# Side-chain replacements in a minibinder for 6-carboxy-5,6,7,8-tetrahydropterin synthase

The binder covered a mixed surface on bacterial 6-carboxy-5,6,7,8-tetrahydropterin synthase: a helix bearing methionine and leucine, the neighbouring strands, and several histidine-containing loops. The binder itself was a helical protein of 84 residues.

Target sequence: MIIRKLFKAEVAHRVAMAYTARCQGVHGHSYKFEVFLTGETQDQAQMLMDFKLLKDKFNNFMDSFDHSLLVWEQDPALVEMAPKLNNRFMILPYNPTAEQMSRHIFQEAEAMGLPIKKVICHETETGYAEFDGSDPIRIDLTKVVFSKQILAEYK

Starting binder sequence: GHHRLSAAGRRAREQRDRNVEEFTDIIYDMMRDSIREYRRLEGEDADPYMLEERWLDVMRGMLDPEDYAYFLAVYRERKAAAAQ

Folding the sequences together gives this model.
């Protein structure tokens, strides 16, 4: 059985322009994330308690994206400025593209012990990326930095 | 708002305001570049209203309310100055 959960986030991040060092903008995106889990037959009392706690933890992580500035650690202007504000931001060891975000979300679910099958990240109505874990490349989750305001909102 | 702060509190508030203003200048320049790219793709007469509103909505949720109010005031000031 496959269980699908939809998450939405209004995200800001800088988009690197091609070869003109002058042309870099911040883009606001209405992201949709489809998270697919495999269903299992188990003791329902034990299963319901375990999944509720894991789902709450995963929901906290997914909520970290909403109304947040995503900062690539190699963006010196935003890396310097974001922590000086009392704001919602994440500093990431990757350029926050739909492809890398789908990988990140998959890995967080996997690390939490959820039976993750795949993640689809929709950046636009027609543009999406999918990650199912078959590609061995991984981001280093220990390098992800959450702002104090994001962590204070965790349930 | 009401500003009955100690001398140390006034100094901290002034530093926060400078940080917000510097951040706002960065965001305004990025938004201007994004509007230019939007019009390049959609036409010079395209109205960037929804693009700008989405950005401001993210900033409103991202910043605490007092910092957002100052951010928005500075942002609008920069925008008005550029229209001259």
């Amino acid at each position: 059985m496959i269980i699908r959960k939809l998450f939405k986030a209004e995200v800001a991040h800088r988009v690197a322009m091609a070869y003109t060092a002058r042309c870099q903008g911040v883009h606001g995106h209405s992201y949709k994330f489809e998270v697919f889990l495999t269903g299992e037959t188990q003791d329902q009392a034990q299963m319901l308690m375990d999944f509720k706690l894991l789902k709450d933890k995963f929901n906290n992580f997914m909520d970290s994206f909403d109304h947040s500035l995503l900062v690539w650690e190699q963006d010196p202007a935003l890396v310097e400025m974001a922590p000086k504000l009392n704001n919602r931001f994440m500093i990431l060891p990757y350029n926050p593209t739909a492809e890398q975000m789908s990988r990140h979300i998959f890995q967080e679910a996997e690390a939490m012990g959820l039976p993750i099958k795949k993640v689809i990240c929709h950046e636009t109505e027609t543009g999406y990326a999918e990650f199912d874990g078959s590609d061995p490349i991984r981001i280093d989750l220990t390098k992800v930095v959450f702002s104090k305001q994001i962590l204070a909102e965790y349930k | 708002g009401h500003h009955r702060l100690s001398a140390a509190g006034r100094r901290a508030r002034e530093q926060r305001d400078r940080n917000v203003e510097e951040f706002t200048d960065i965001i305004y320049d990025m938004m201007r570049d994004s509007i230019r790219e939007y019009r390049r793709l959609e036409g010079e007469d395209a109205d960037p209203y929804m693009l700008e509103e989405r950005w401001l909505d993210v900033m409103r949720g991202m910043l605490d309310p007092e910092d957002y109010a100052y951010f928005l005031a500075v942002y609008r000031e920069r925008k008005a100055a550029a229209a001259q």

All structures and effects described here are predictions from a structural model, and none was checked by experiment. Each mutant was made from, and compared with, the best design so far, called the reference. Replacements always refer to the binder.

1. M59Q was predicted to bind far more weakly, and the model could not place the mutant reliably. M59, in the second helix, had only grazed target A12, so contacts explain little. A polar amide may have disturbed the binder's own packing.

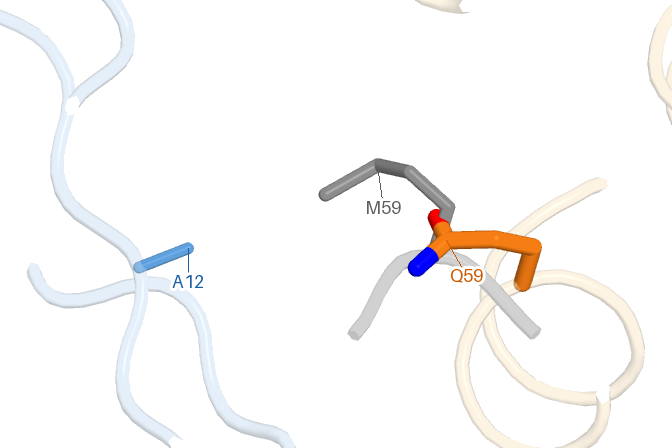
M59Q near target A12, with the old side chain gray, the new one orange and target residues blue. Each close-up shows one of several predicted models, with close polar atoms joined by dashes; the text goes by what most predictions agree on, which may be fewer bonds.

2. V20A+M62F+L63K had a strongly negative predicted effect and left no dependable pose. V20 had brushed target L85, M62 had rested against target L69, N87 and R88, and L63 against target L85 and N87. A rigid ring or a new charge might fit poorly there, but the replacements could not be judged separately.

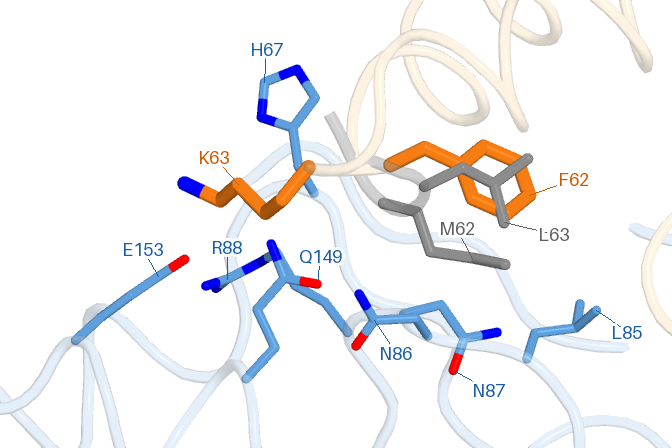
M62F+L63K overlaid on the earlier pose, near target H67 and L85 to R88.

3. F23I+I26L+E37P was predicted to bind much more weakly, with its position uncertain. In the first helix, F23 had covered target L69, M81 and L85, with I26 also against M81, while E37 had hardly reached target M17. Reshaping this hydrophobic contact could have hurt, as could a proline within the helix.

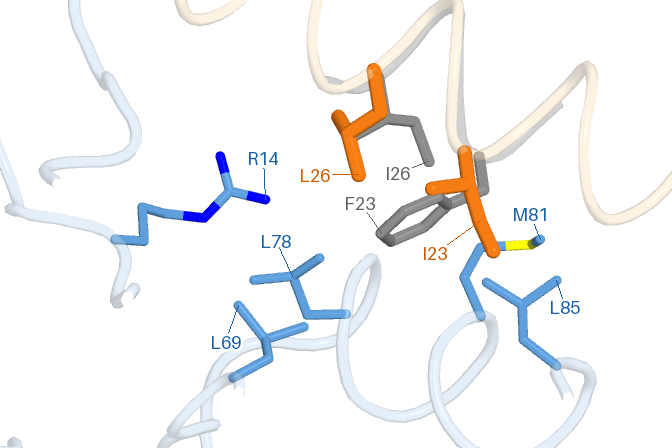
F23I+I26L overlaid on the earlier pose, near target L69, L78, M81 and L85.

4. For N19I+R54Y+V58Q, the predicted effect was strongly negative, and no reliable complex emerged. N19 had lain against target K84, R54 loosely near target E10 and S30, and V58 against target E10, V11 and H67. Removing a positive charge near a glutamate and making a nonpolar contact polar were both plausible costs.

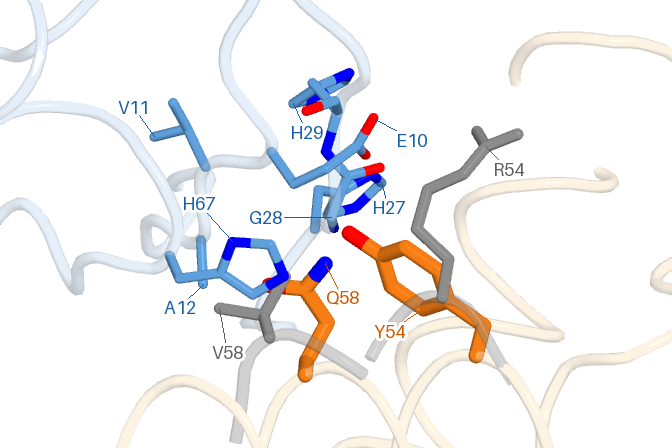
R54Y+V58Q overlaid on the earlier pose, near target E10, V11, A12 and H67.

5. E22I+W55Y+M62L was also predicted to bind far more weakly, without a trustworthy pose. E22 had touched target M81, and W55 had leaned on target V26 and hydrogen-bonded to its backbone. Tyrosine may not have reproduced that geometry, though the changes at 22 and 62 could equally have been responsible.

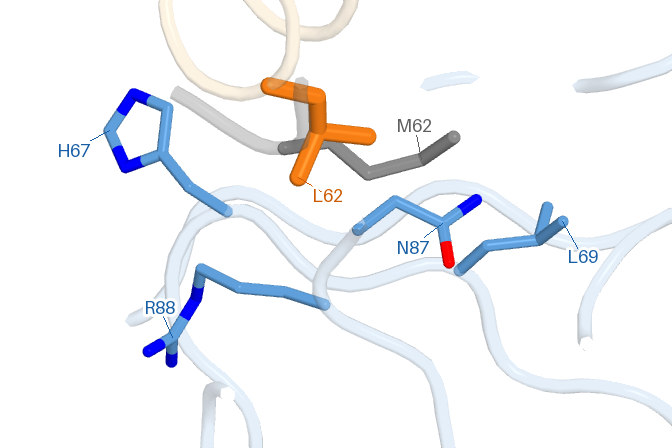
M62L overlaid on the earlier pose, near target H67, L69, N87 and R88.

6. N19D+V58I+M62V was predicted to bind more tightly and became the reference. D19 stayed against target K84, now with a complementary charge. I58 kept target E10 and V11 and traded H67 for A12. The shorter V62 left target L69 for H67 and S68, keeping N87 and the backbone hydrogen bond to R88. Binder D57 lost its hydrogen bond to target H67. The two branched side chains may have fitted the strands more snugly, but no replacement could take sole credit.

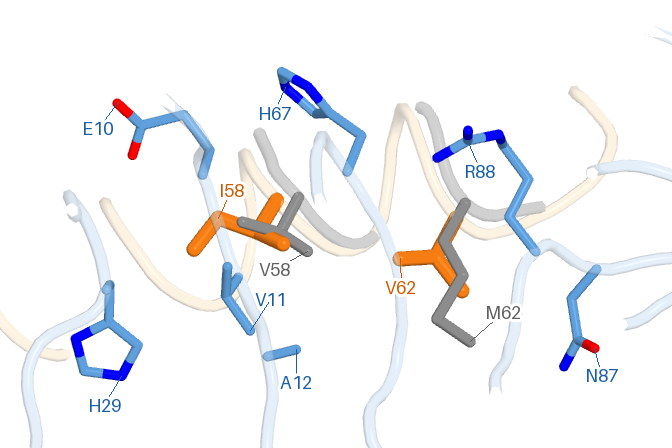
V58I+M62V beside target E10, V11, A12, H67, N87 and R88.

7. The predicted effect of E22A+R54K+V62I was strongly negative, with no convincing placement. E22 had touched target M81, and R54 in the reference had formed a salt bridge with target E10 and a hydrogen bond to S30. Alanine offered less surface, and isoleucine may have crowded V62's place beside target H67, S68 and N87.

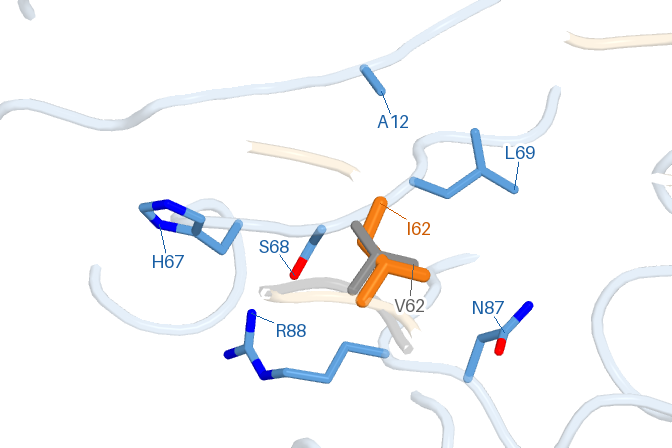
V62I beside target H67, S68, L69, N87 and R88.

8. V20L alone was predicted to bind much more weakly. Leucine settled against target L85, which valine had only skimmed, but binder W55, V62 and L63 lost contact with target H27, H67 and N87, respectively. In this background, the extra bulk seemed to shift the binder at a cost elsewhere.

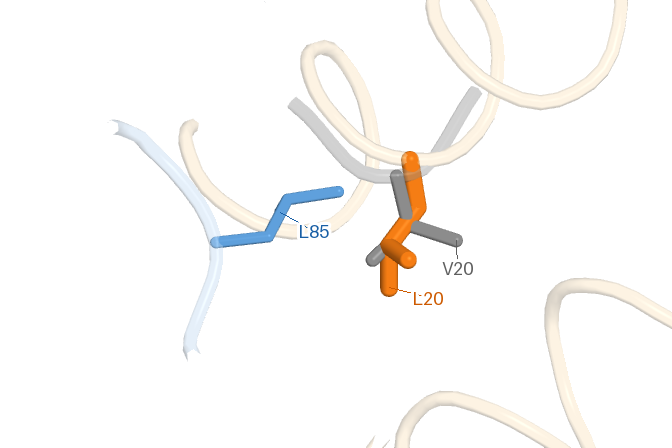
V20L beside target L85.

9. R16Q+I58V+V62M had a negative predicted effect. Position 16 remained at the fringe, near target L85 and N86. The restored V58 and M62 regained target H67 and L69, respectively, and binder D57 again bonded to target H67. However, binder W55 and L63 lost target H27 and N87, and binder D64 lost its hydrogen bond to target N86. This supported the I58 and V62 pairing, although R16Q might have contributed.

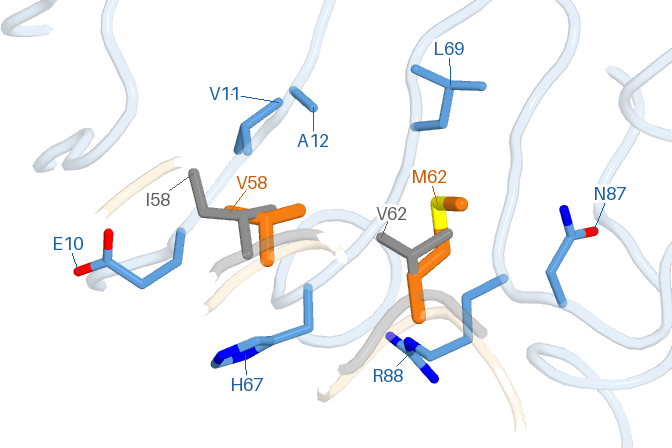
I58V+V62M beside target E10, V11, A12, L69, N87 and R88.

10. With R54K alone, the binder was predicted to bind more tightly, and the replacement was carried forward. Lysine kept the salt bridge to target E10 and the hydrogen bond to S30, and added contact with target G28. Its slimmer tip probably fitted closer to the loop. Mutant 7's setback therefore more likely involved its other replacements.

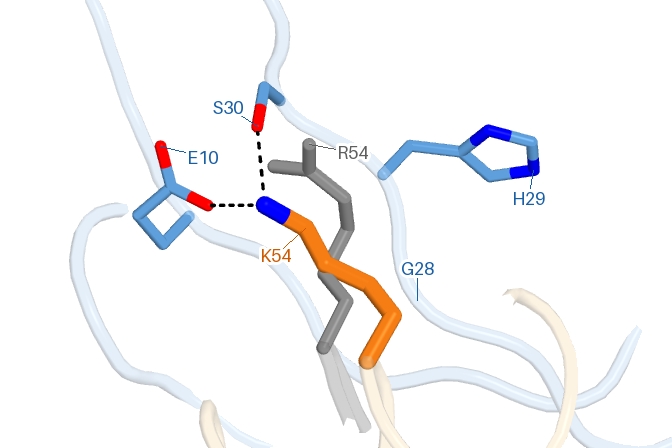
R54K beside target E10, G28, H29 and S30.

11. L63V had a large negative predicted effect. In the loop after the second helix, leucine had rested on target N87, which the shorter valine scarcely reached. Binder D19 also lost target K84. A new hydrogen bond from binder W55 to target H29, and contact between binder V62 and target L69, apparently did not compensate.

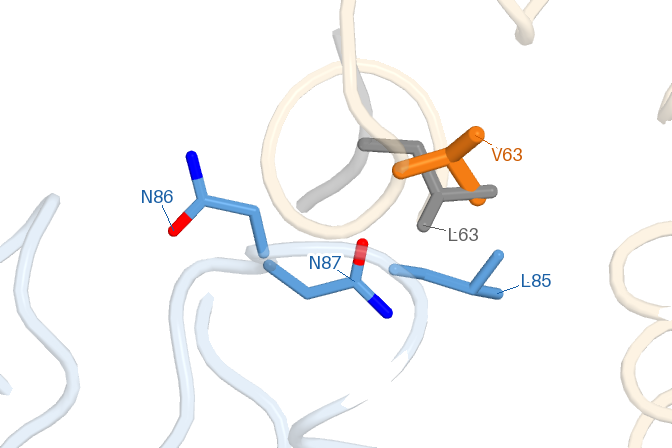
L63V beside target L85, N86 and N87.

12. M30Q+K54E was predicted to bind far more weakly. M30 had lain against target R14 and V26, which glutamine only brushed. E54 kept none of lysine's contacts with target E10, G28 and S30, and binder E37 gained target A21. Repulsion from target E10 was a likely cost, but the two replacements were not separated.

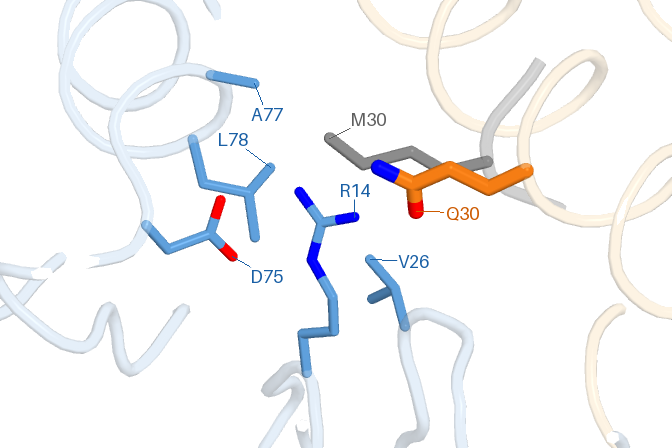
M30Q near target R14, V26 and L78.

13. For V20M+F23Y, the predicted effect was strongly negative and the pose unresolved. Methionine lengthened a side chain at the edge of target L85, while tyrosine added a hydroxyl to the ring covering target L69, M81 and L85. Either crowding or burial of that polar group could have been responsible.

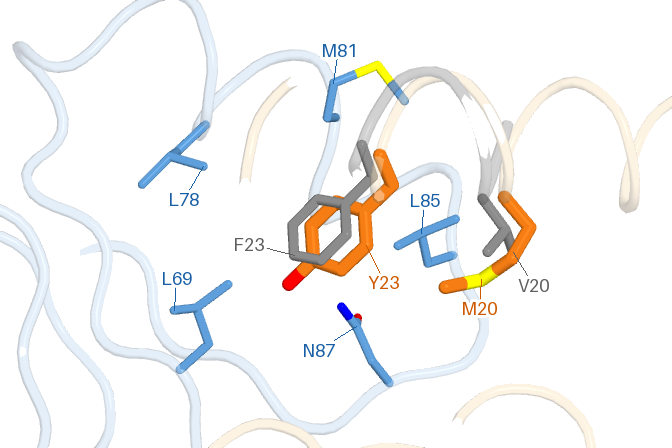
V20M+F23Y overlaid on the earlier pose, near target L69, M81 and L85.

14. F23Q was predicted to bind much more weakly, and the model found no firm position for it. This mutant isolated position 23. An amide was presumably a poor substitute for a broad nonpolar ring against target L69, M81 and L85, consistent with mutants 3 and 13.

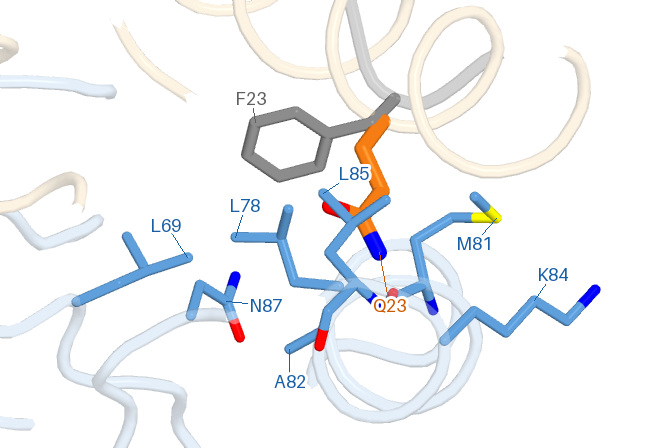
F23Q overlaid on the earlier pose, near target L69, M81, L85 and N87.

15. G61E produced a large negative predicted effect and no credible pose. Glycine, in the second helix, had made only glancing contact with target H67 and R88. Despite the nearby arginine, there may have been no room for glutamate, or its charge may have clashed with target E10 and D66.

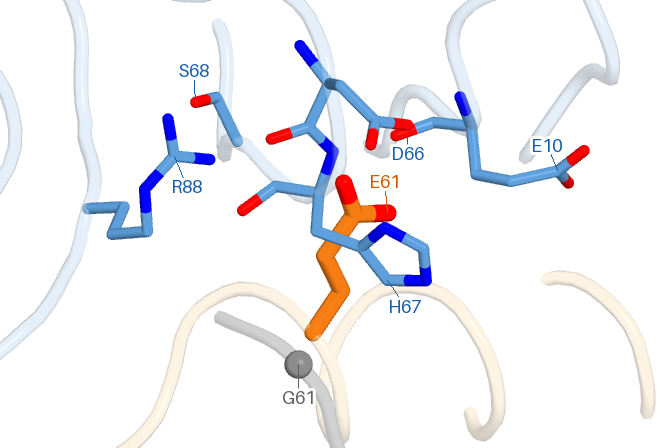
G61E overlaid on the earlier pose, near target E10, D66, H67 and R88.

16. V20L+E21A was predicted to bind more tightly and became the reference. L20 met target L85, while position 21 had no lasting target contact before or after. Binder D19 gained target M81, binder F23 gained target N87, and binder W55 formed a hydrogen bond to target H29. The contacts did not explain the contrast with mutant 8. Alanine may have steadied the helix, but K54 was also present this time.

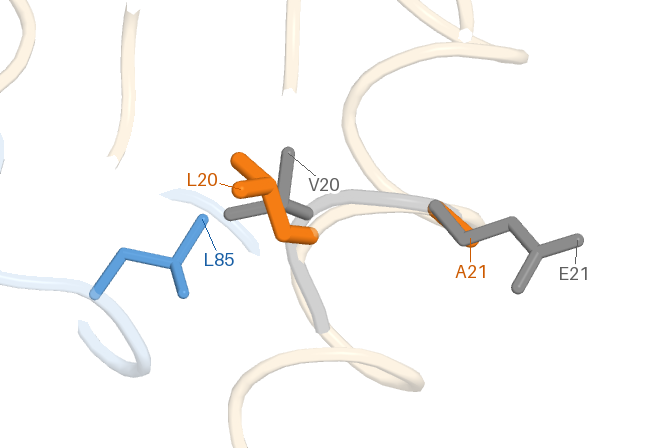
V20L+E21A, shown with target L85.

17. D19I had a strongly negative predicted effect. Isoleucine kept target M81 and K84 and added L85, but binder F23 lost target N87. The extra hydrophobic contact probably did not repay the loss of a polar, negatively charged group beside target K84.

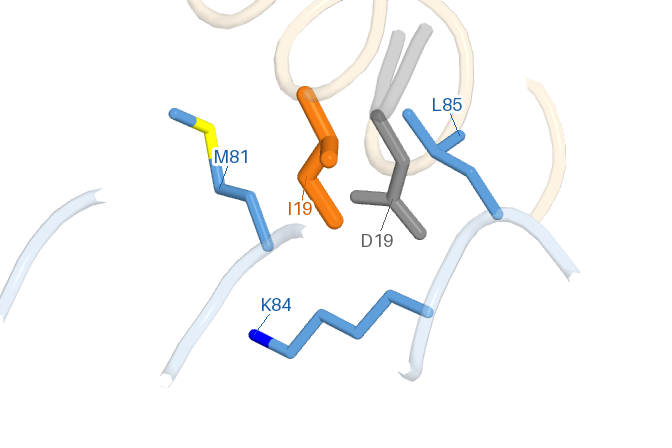
D19I beside target M81, K84 and L85.

The best design was mutant 16, carrying N19D+V20L+E21A+R54K+V58I+M62V. It had a confidently modelled interface and was predicted to bind far more tightly than the starting design.

Final binder sequence: GHHRLSAAGRRAREQRDRDLAEFTDIIYDMMRDSIREYRRLEGEDADPYMLEEKWLDIMRGVLDPEDYAYFLAVYRERKAAAAQ

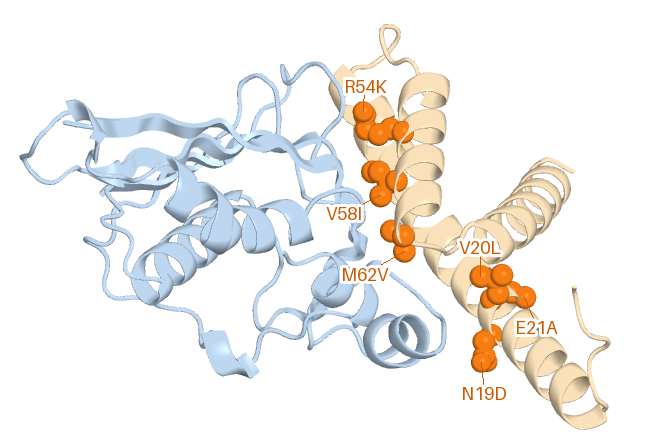
The final complex, with the target pale blue, the binder pale orange and side chains that differ from the start as orange spheres.

For this target, the predictions favored a nonpolar face on the binder's first helix: F23 over target L69, M81 and L85, flanked by I26 and M30. At its edge they favored aspartate at 19, beside target K84, and leucine at 20 only in the presence of A21 and K54.

On the second helix, they favored lysine at 54 for target E10 and S30, with W55 retained beside target H29. I58 and the compact V62 lay along the target's strands, with the backbone of V62 bonded to target R88. M59, G61 and L63 were best left alone.

The predictions argued against a polar side chain at binder position 23, glutamine at 59, glutamate at 61, valine at 63 and isoleucine at 19. Less certainly, since these came in combinations, they disfavored a negative charge at 54 and anything larger than valine at 62.